The target is a (2Fe-2S) ferredoxin domain-containing protein from Acidobacteriota.

Target sequence: MSKLRKLSAHVLVCNHITCLRRGGKASAKTLKRALKDRDLSAQVLVTKVKCLDQCGRGPVMVVYPDGVWYGGVDEETARAIVREHLEEGHAVEKRVLHDMRDGEKK

Starting antibody Fv, with heavy (HC) and light (LC) chains each numbered sequentially: VH: EVQLVQSGAEVKKPGESLKISCKGSGYDFSYTSLGWVRQMPGKGLEWMGIINFRNSVTRYSPSFQGQVTISADKSISTAYLQWSSLKASDTAMYYCARLGPLIKAYAFWGQGTLVTVSS VL: DIVMTQSPDSLAVSLGERATINCKSSQSVYNSNIGRNLLAWYQQKPGQPPKLLIYWASTRKSGVPDRFSGSGSGTDFTLTISSLQAEDVAVYYCQQNNELPATFGQGTKVEIK

In silico complex, binder last:
Amino acid sequence: MSKLRKLSAHVLVCNHITCLRRGGKASAKTLKRALKDRDLSAQVLVTKVKCLDQCGRGPVMVVYPDGVWYGGVDEETARAIVREHLEEGHAVEKRVLHDMRDGEKK
Amino acid sequence: EVQLVQSGAEVKKPGESLKISCKGSGYDFSYTSLGWVRQMPGKGLEWMGIINFRNSVTRYSPSFQGQVTISADKSISTAYLQWSSLKASDTAMYYCARLGPLIKAYAFWGQGTLVTVSS
Amino acid sequence: DIVMTQSPDSLAVSLGERATINCKSSQSVYNSNIGRNLLAWYQQKPGQPPKLLIYWASTRKSGVPDRFSGSGSGTDFTLTISSLQAEDVAVYYCQQNNELPATFGQGTKVEIK
């Protein structure tokens, strides 16, 4: 089976220098480690992108298909994204910058 | 803390209507699905149905189709289970549970609502 | 509908000993789009709602003790408690979520011998 067929979520990780200066590399590594530890790596793709245009609020990560944007993502927050958002299915509200699904409510 | 908080216990007579609720607390549950599970006194768990809050689509177990109505108000993260005419055989504990969309299992459960229907 | 059959209906096990619960589905619960068996195990203690222990047949939910493990594939599944503790006295249910209705097994009561 191709990896795309099994994907249930896609996490975009900002790799802009501003986010990296705020510890984004450690947060991304912790995110990938947490996915592996819970056997979620086949269902969740992590992609590093150059910039998500929110660097002042970095480190930034976005979880699709939900369209939830996170800022201030330290290692603890990265672990919470895996446990709460990906395993348990609810956003880590403390760190949400924007939820693209909010437009669907209106 | 993420919780599902259900409405309180009900004592009803046959033929009466009833609507019980399940509200997401601590976080916004409006973008996922909530299921309802019946447990008759001393019996096992029975899956009744599920509602997708995003699009309001409901699916029922054949055993419960036409017997109950599942609905939701996503603006307040609340699902409902409703009877138009209760029967004594509806006496049971009713749980709501949230389906984890990735794991495809119910990681969060309400505390239950005891419904007692007796003449 | 997929029928889920557990065995035994009840089980008495001494503290520290192994408890084994079987669950059989009337058809495969393997989901090719996810690449997983959509089989979950729940624990229900007296007076409490069910608690998720295992999802995808063998993946332990975060916070669940290591003594709980799930195994099996297709139609035959097992929940194992490697060293029974007093707090493990409960009824255990398997559930499939591959097809609606998302059916439960009838439950297995685990007691201390």

All structures and binding effects described here are computed, not measured.

## HC Y31W

HC Tyr31, in CDR-H1, hydrogen-bonds to the backbone of target Arg101 and Asp102 and rests against Arg101 and Lys105. What does the substitution Y31W do?

Result: The variant ranks lower than the starting design, which stays the current lead. Tryptophan lacks tyrosine's hydroxyl, but with no reliable pose the cause is uncertain.

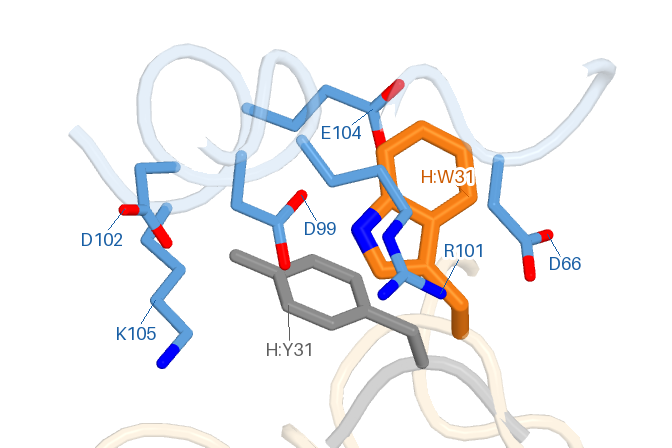
HC Y31W, overlaid on the starting pose near target Arg101, Asp102 and Lys105, with the old side chain gray, the new one orange and target residues blue. Only one of the repeated predictions is pictured each time, with dashes for its possible hydrogen bonds; the text counts only contacts that most of the models share.

## HC Y31W and F53T, LC R36K

HC Phe53, in CDR-H2, has no steady target contact. LC Arg36, in CDR-L1, forms a salt bridge with target Asp39 and hydrogen-bonds to its backbone and to Gln43. What if HC F53T and LC R36K accompany HC Y31W?

Result: This variant ranks higher and becomes the current lead. HC Trp31 lies against target Asp66, Val68, His85, Gly89, His90, Ala91 and Arg101. LC Lys36 keeps only the salt bridge, and HC Thr53 makes no lasting contact. Since Y31W alone ranks lower, the gain probably needs at least one of its companions.

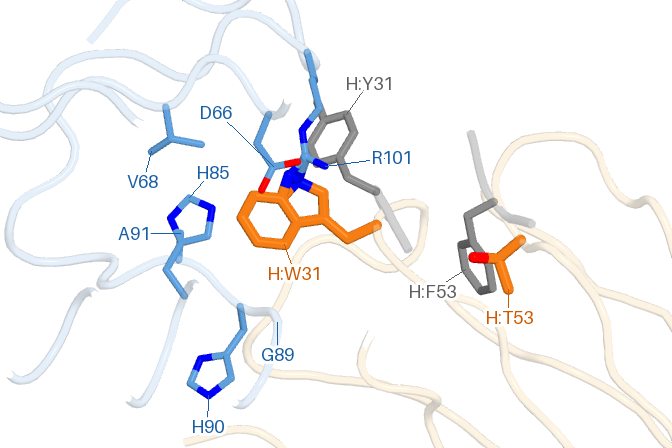
HC Y31W and F53T, with target Asp66, Val68, His85, His90 and Arg101.

## LC S62I

LC Ser62, in CDR-L2, touches target Arg83 and hydrogen-bonds to Glu87 through both backbone and side chain. How does S62I fare?

Result: It ranks far lower, and no dependable pose emerges. Isoleucine probably costs the hydroxyl's hydrogen bond while crowding a charged patch of helix.

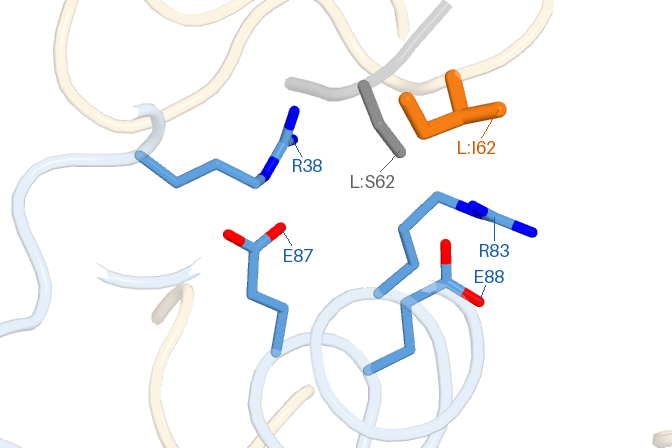
LC S62I beside target Arg38, Arg83, Glu87 and Glu88.

## HC L102P

HC Leu102, in CDR-H3, nestles against target Leu40 and Leu86. What happens with L102P?

Result: The substitution is computed to be strongly unfavorable, leaving the pose unresolved. Proline has less reach and restricts the backbone, so it may both lose hydrophobic contact and distort the loop.

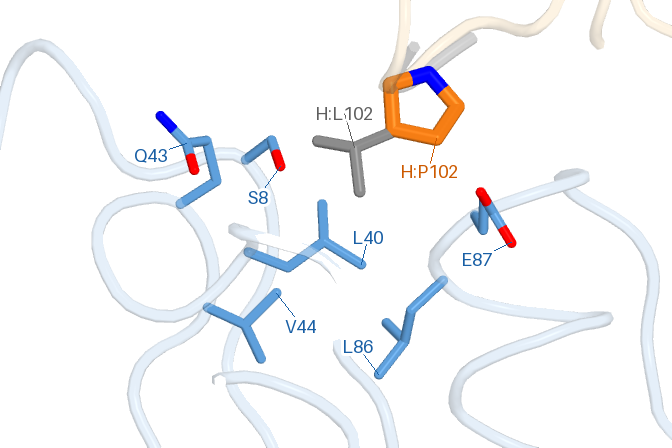
HC L102P near target Ser8, Leu40 and Leu86.

## HC W31Y

HC Trp31 covers a patch that includes target Val68, His85, His90 and Arg101. What does returning to tyrosine with W31Y do?

Result: The ranking is essentially unchanged, and the current lead keeps tryptophan. HC Tyr31 hydrogen-bonds to the backbone of target Arg101 and touches Arg101 and Lys105. Either ring seems to serve here, so tryptophan's broad contact is unlikely to explain the earlier gain.

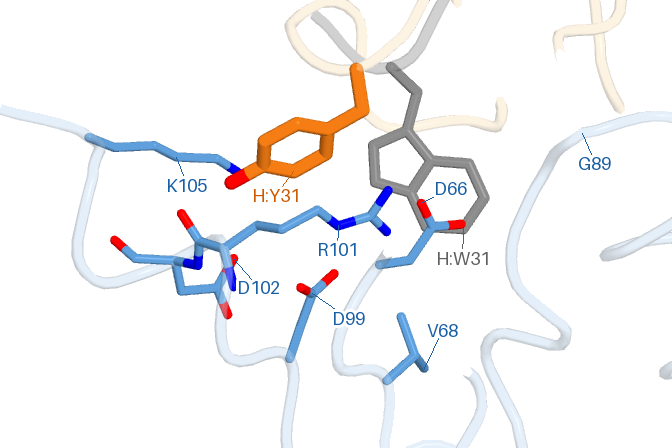
HC W31Y with target Val68, Gly89, Arg101 and Lys105.

## HC W31Y and T32V, LC N33E

Next to HC Trp31, HC Thr32 has no steady target contact, while LC Asn33 in CDR-L1 grazes target Arg5 and Lys6. How do HC W31Y, HC T32V and LC N33E perform together?

Result: The variant is predicted to bind more weakly, without a trustworthy pose. W31Y alone is neutral, which points to T32V, N33E or the combination, but no contacts are available to explain the loss.

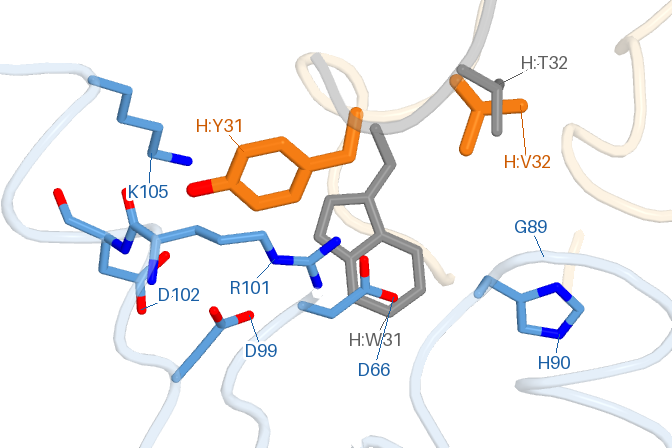
HC W31Y and T32V near target Gly89, His90 and Arg101.

## HC R98N

HC Arg98, at the base of CDR-H3, hydrogen-bonds to the backbone of target Glu88 and Gly89, where a helix ends. What is the effect of R98N?

Result: It ranks lower. HC Asn98 loses those bonds and only brushes target His90. Exposed carbonyls at a helix end suit a positively charged donor, and asparagine is neutral and probably too short.

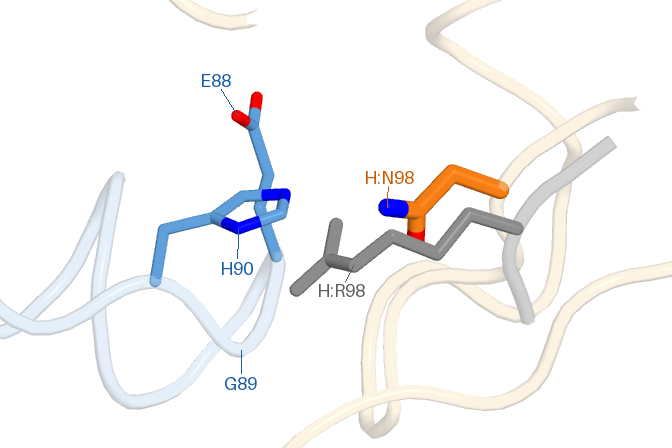
HC R98N beside target Glu88, Gly89 and His90.

## HC L102I

HC Leu102 still sits against target Leu40 and Leu86. What about its isomer, through L102I?

Result: Predicted to bind more tightly, this variant becomes the current lead. HC Ile102 contacts target Ser8 and Leu86. Elsewhere, HC Arg54 gains a salt bridge with target Glu104, LC Tyr55 and Thr59 gain hydrogen bonds to target Arg38 and Asp39 respectively, and HC Trp31 loses part of its patch. Isoleucine preserves the hydrophobic bulk, and its different branching may seat the whole antibody better.

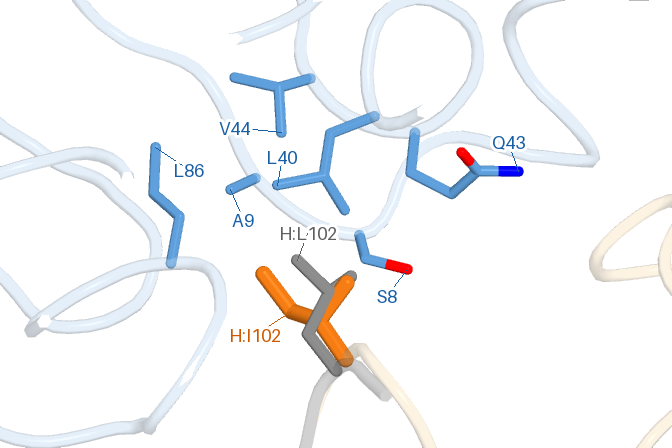
HC L102I among target Ser8, Leu40, Gln43 and Leu86.

## HC A107L

HC Ala107, in CDR-H3, makes no lasting contact with the target. What does the larger side chain of A107L bring?

Result: The substitution is computed to be favorable and is carried forward. HC Leu107 reaches target Glu88, and HC Arg98 now also presses against Gly89. Leucine likely fills space beside the glutamate's nonpolar stem.

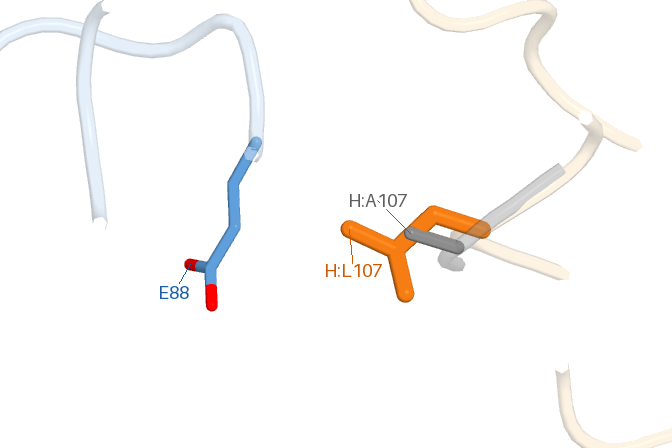
HC A107L next to target Glu88.

## HC R54A, LC K61R and S62D

HC Arg54, in CDR-H2, pairs with target Glu104. LC Lys61, in CDR-L2, forms salt bridges with target Glu87 and Glu88, while LC Ser62 bonds to Glu87 and touches Arg38 and Arg83. What follows from HC R54A with LC K61R and S62D?

Result: The variant ranks much lower. HC Ala54 loses its partner, and LC Arg61 only skims target Arg38 and Glu87. LC Asp62 gains a salt bridge with target Arg83 but gives up Glu87. Losing the hold on the glutamates is a plausible cause, though no single substitution can be blamed.

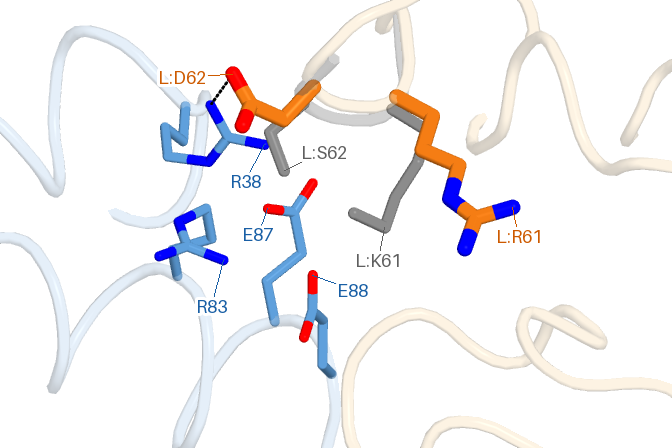
LC K61R and S62D with target Arg38, Arg83, Glu87 and Glu88.

## HC G100A

HC Gly100 lies within CDR-H3, without steady target contact. Does adding a methyl group through G100A matter?

Result: The variant ranks higher and takes over as the current lead. HC Ala100 makes only glancing contact with target Glu87 and Glu88, which hardly explains the gain. Alanine may instead steady the loop by limiting backbone freedom.

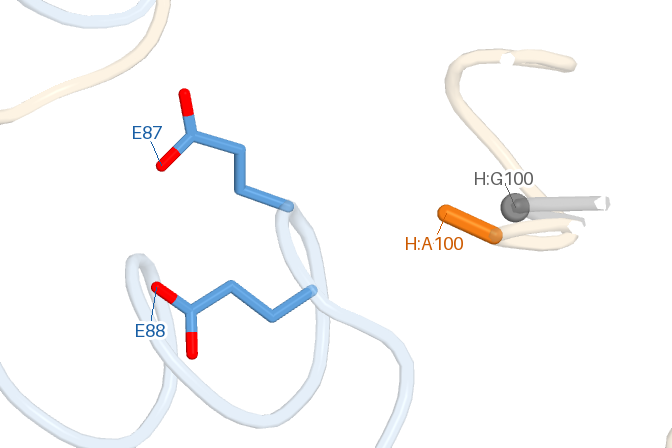
HC G100A near target Glu87 and Glu88.

## HC I103N

HC Ile103, in CDR-H3, leans on target Glu87. How does the polar substitution I103N compare?

Result: Predicted binding is much weaker. HC Asn103 hydrogen-bonds to the backbone of target Glu87 but loses the packing. Nonpolar cover seems to be worth more here than a bond that water could also supply.

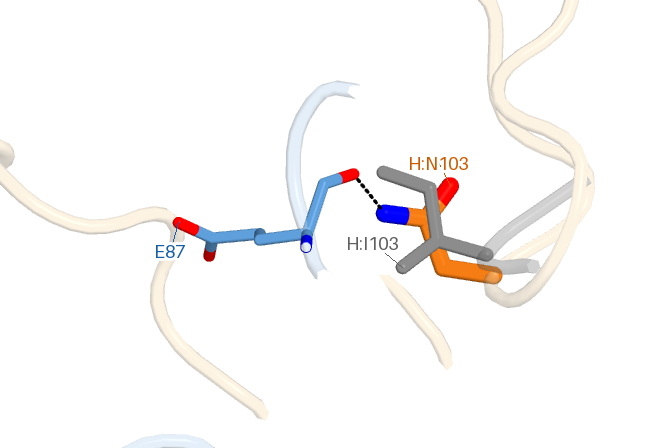
HC I103N beside target Glu87.

## HC G26H

HC Gly26, in CDR-H1, is only just in reach of target His90. What does G26H change?

Result: The variant ranks about level and is not kept. HC His26 is just as marginal a contact, suggesting that this position lies too far out to contribute.

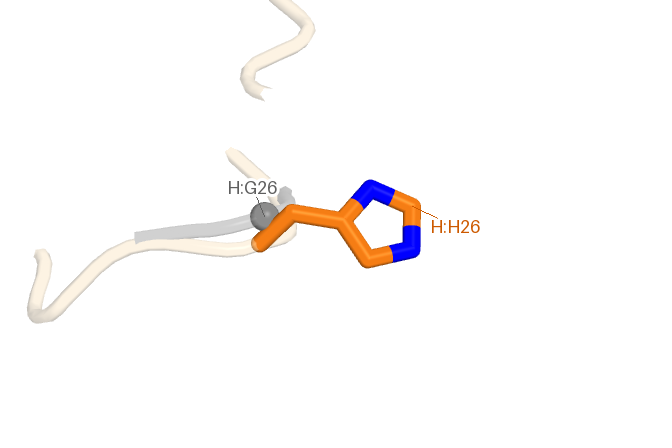
HC G26H, with no target residue near enough to be drawn.

## LC G35E

LC Gly35, in CDR-L1, makes slight contact with target Lys6. What comes of adding a negative charge with G35E?

Result: Predicted binding stays about the same, so glycine remains. LC Glu35 forms salt bridges with target Lys3, Arg5 and Lys6. These pairs are probably exposed enough that they barely repay the cost of shedding water and ordering flexible side chains.

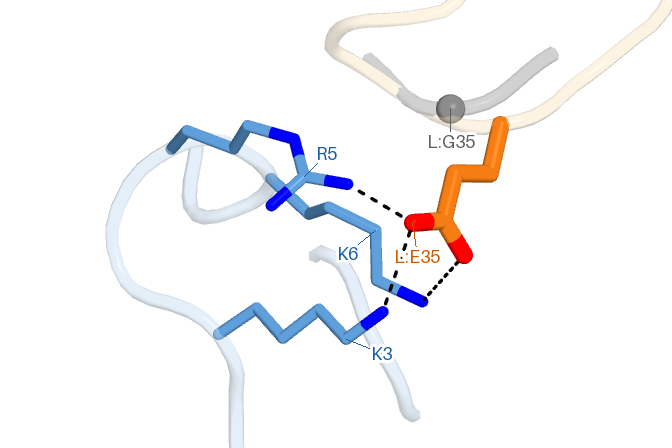
LC G35E with target Lys3, Arg5 and Lys6.

## HC W31D and L107K, LC S62Y

In the current lead, HC Trp31 rests on target Arg101, HC Leu107 on Glu88, and LC Ser62 bonds to Glu87. How do HC W31D, HC L107K and LC S62Y fare together?

Result: The set is computed to be highly unfavorable. HC Asp31 pairs with target Arg101 but sits near the like charges of Glu93 and Asp99. HC Lys107 forms a salt bridge with target Glu88, while LC Tyr62 touches Arg38 and loses Glu87. Repulsion and lost hydrogen bonds may outweigh the new ion pairs, though their shares cannot be separated.

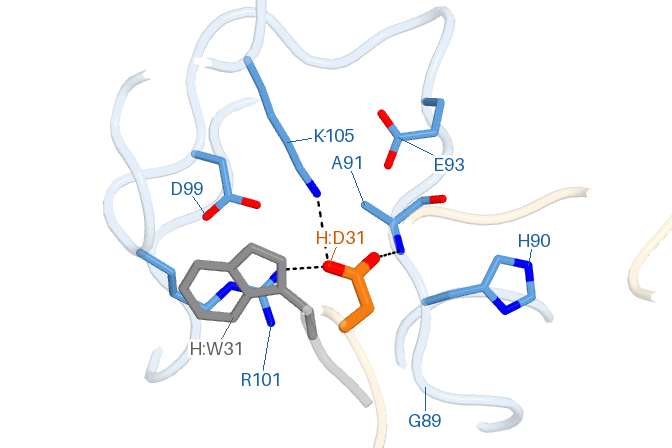
HC W31D, with the previous binder overlaid on the new pose, near target Glu93, Asp99 and Arg101.

## HC D28E, LC I34Y and K61Q

HC Asp28, in CDR-H1, pairs with target Arg101 close to Asp99. The backbone of LC Ile34, in CDR-L1, bonds to target Gln43, and LC Lys61 bridges Glu87 and Glu88. What do HC D28E, LC I34Y and LC K61Q do?

Result: Together they rank far lower. HC Glu28 shifts to target Lys105, near Asp102, and LC Tyr34 keeps Gln43 while adding a hydrogen bond to Ser8. LC Gln61 loses its salt bridges, and LC Ser62 its backbone bond to target Glu87. The missing positive charge is a likely contributor, but is not tested alone.

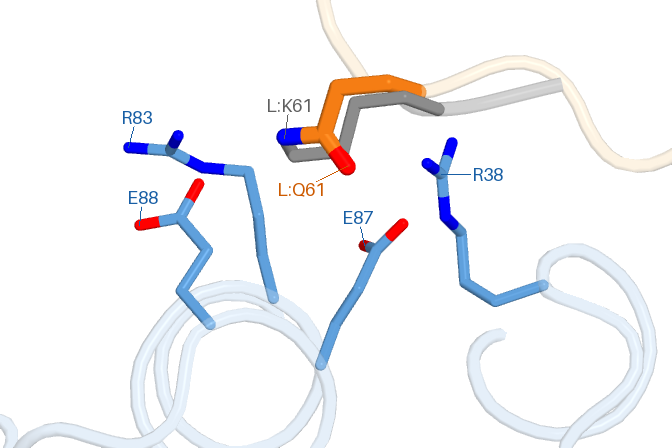
LC K61Q beside target Arg38, Arg83, Glu87 and Glu88.

## LC K36R

LC Lys36 forms a salt bridge with target Asp39. What happens when K36R restores the starting arginine?

Result: There is no appreciable change in rank, and lysine stays. LC Arg36 keeps the bridge and regains hydrogen bonds to target Gln43 and the Asp39 backbone. Either positive residue appears sufficient. With both reversions neutral, HC F53T may underlie the first gain, although it is never isolated and its contacts offer no explanation.

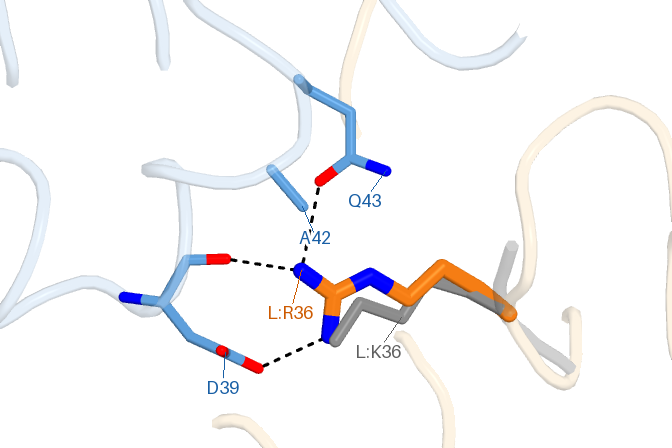
LC K36R with target Asp39, Ala42 and Gln43.

## What the predictions favor

The best design carries HC Y31W, F53T, G100A, L102I and A107L with LC R36K. It ranks far higher than the start and has a confidently modelled interface.

Final sequence: VH: EVQLVQSGAEVKKPGESLKISCKGSGYDFSWTSLGWVRQMPGKGLEWMGIINTRNSVTRYSPSFQGQVTISADKSISTAYLQWSSLKASDTAMYYCARLAPIIKAYLFWGQGTLVTVSS VL: DIVMTQSPDSLAVSLGERATINCKSSQSVYNSNIGKNLLAWYQQKPGQPPKLLIYWASTRKSGVPDRFSGSGSGTDFTLTISSLQAEDVAVYYCQQNNELPATFGQGTKVEIK

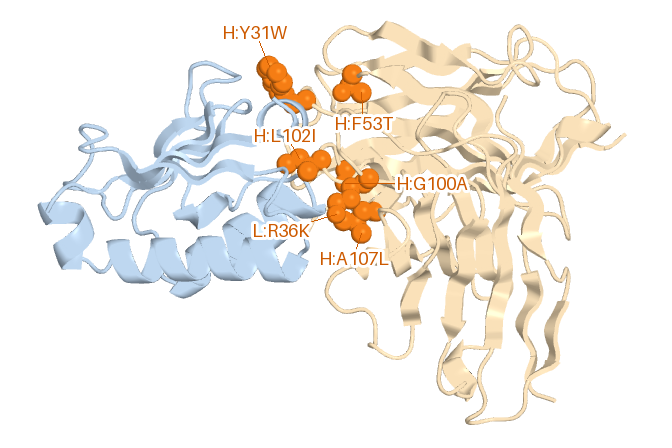
The final complex, with the target pale blue, the binder pale orange and side chains that differ from the start as orange spheres.

The predictions center on the target's helix end and loop from Leu86 to His90. They favor nonpolar CDR-H3 side chains there: HC Ile102 against target Leu86 and Ser8, HC Ile103 on Glu87, HC Leu107 on Glu88, and a small alanine at HC 100. Polar anchors complete the site, with HC Arg98 reaching the backbone of target Glu88 and Gly89, LC Ser62 bonding to Glu87, and probably LC Lys61 pairing with both glutamates. Farther out, lysine or arginine at LC 36 suits target Asp39, and an aromatic ring at HC 31 suits target Arg101, with tryptophan and tyrosine level once the accompanying substitutions are present.

The predictions disfavor proline at HC 102, asparagine at HC 98 or 103, and isoleucine at LC 62. Every other variant replacing LC Lys61 or Ser62 also ranks far lower, though each includes additional changes. Extra salt bridges or hydrogen bonds at the rim bring no clear predicted benefit, and are a poor trade for the contacts around target Glu87 and Glu88.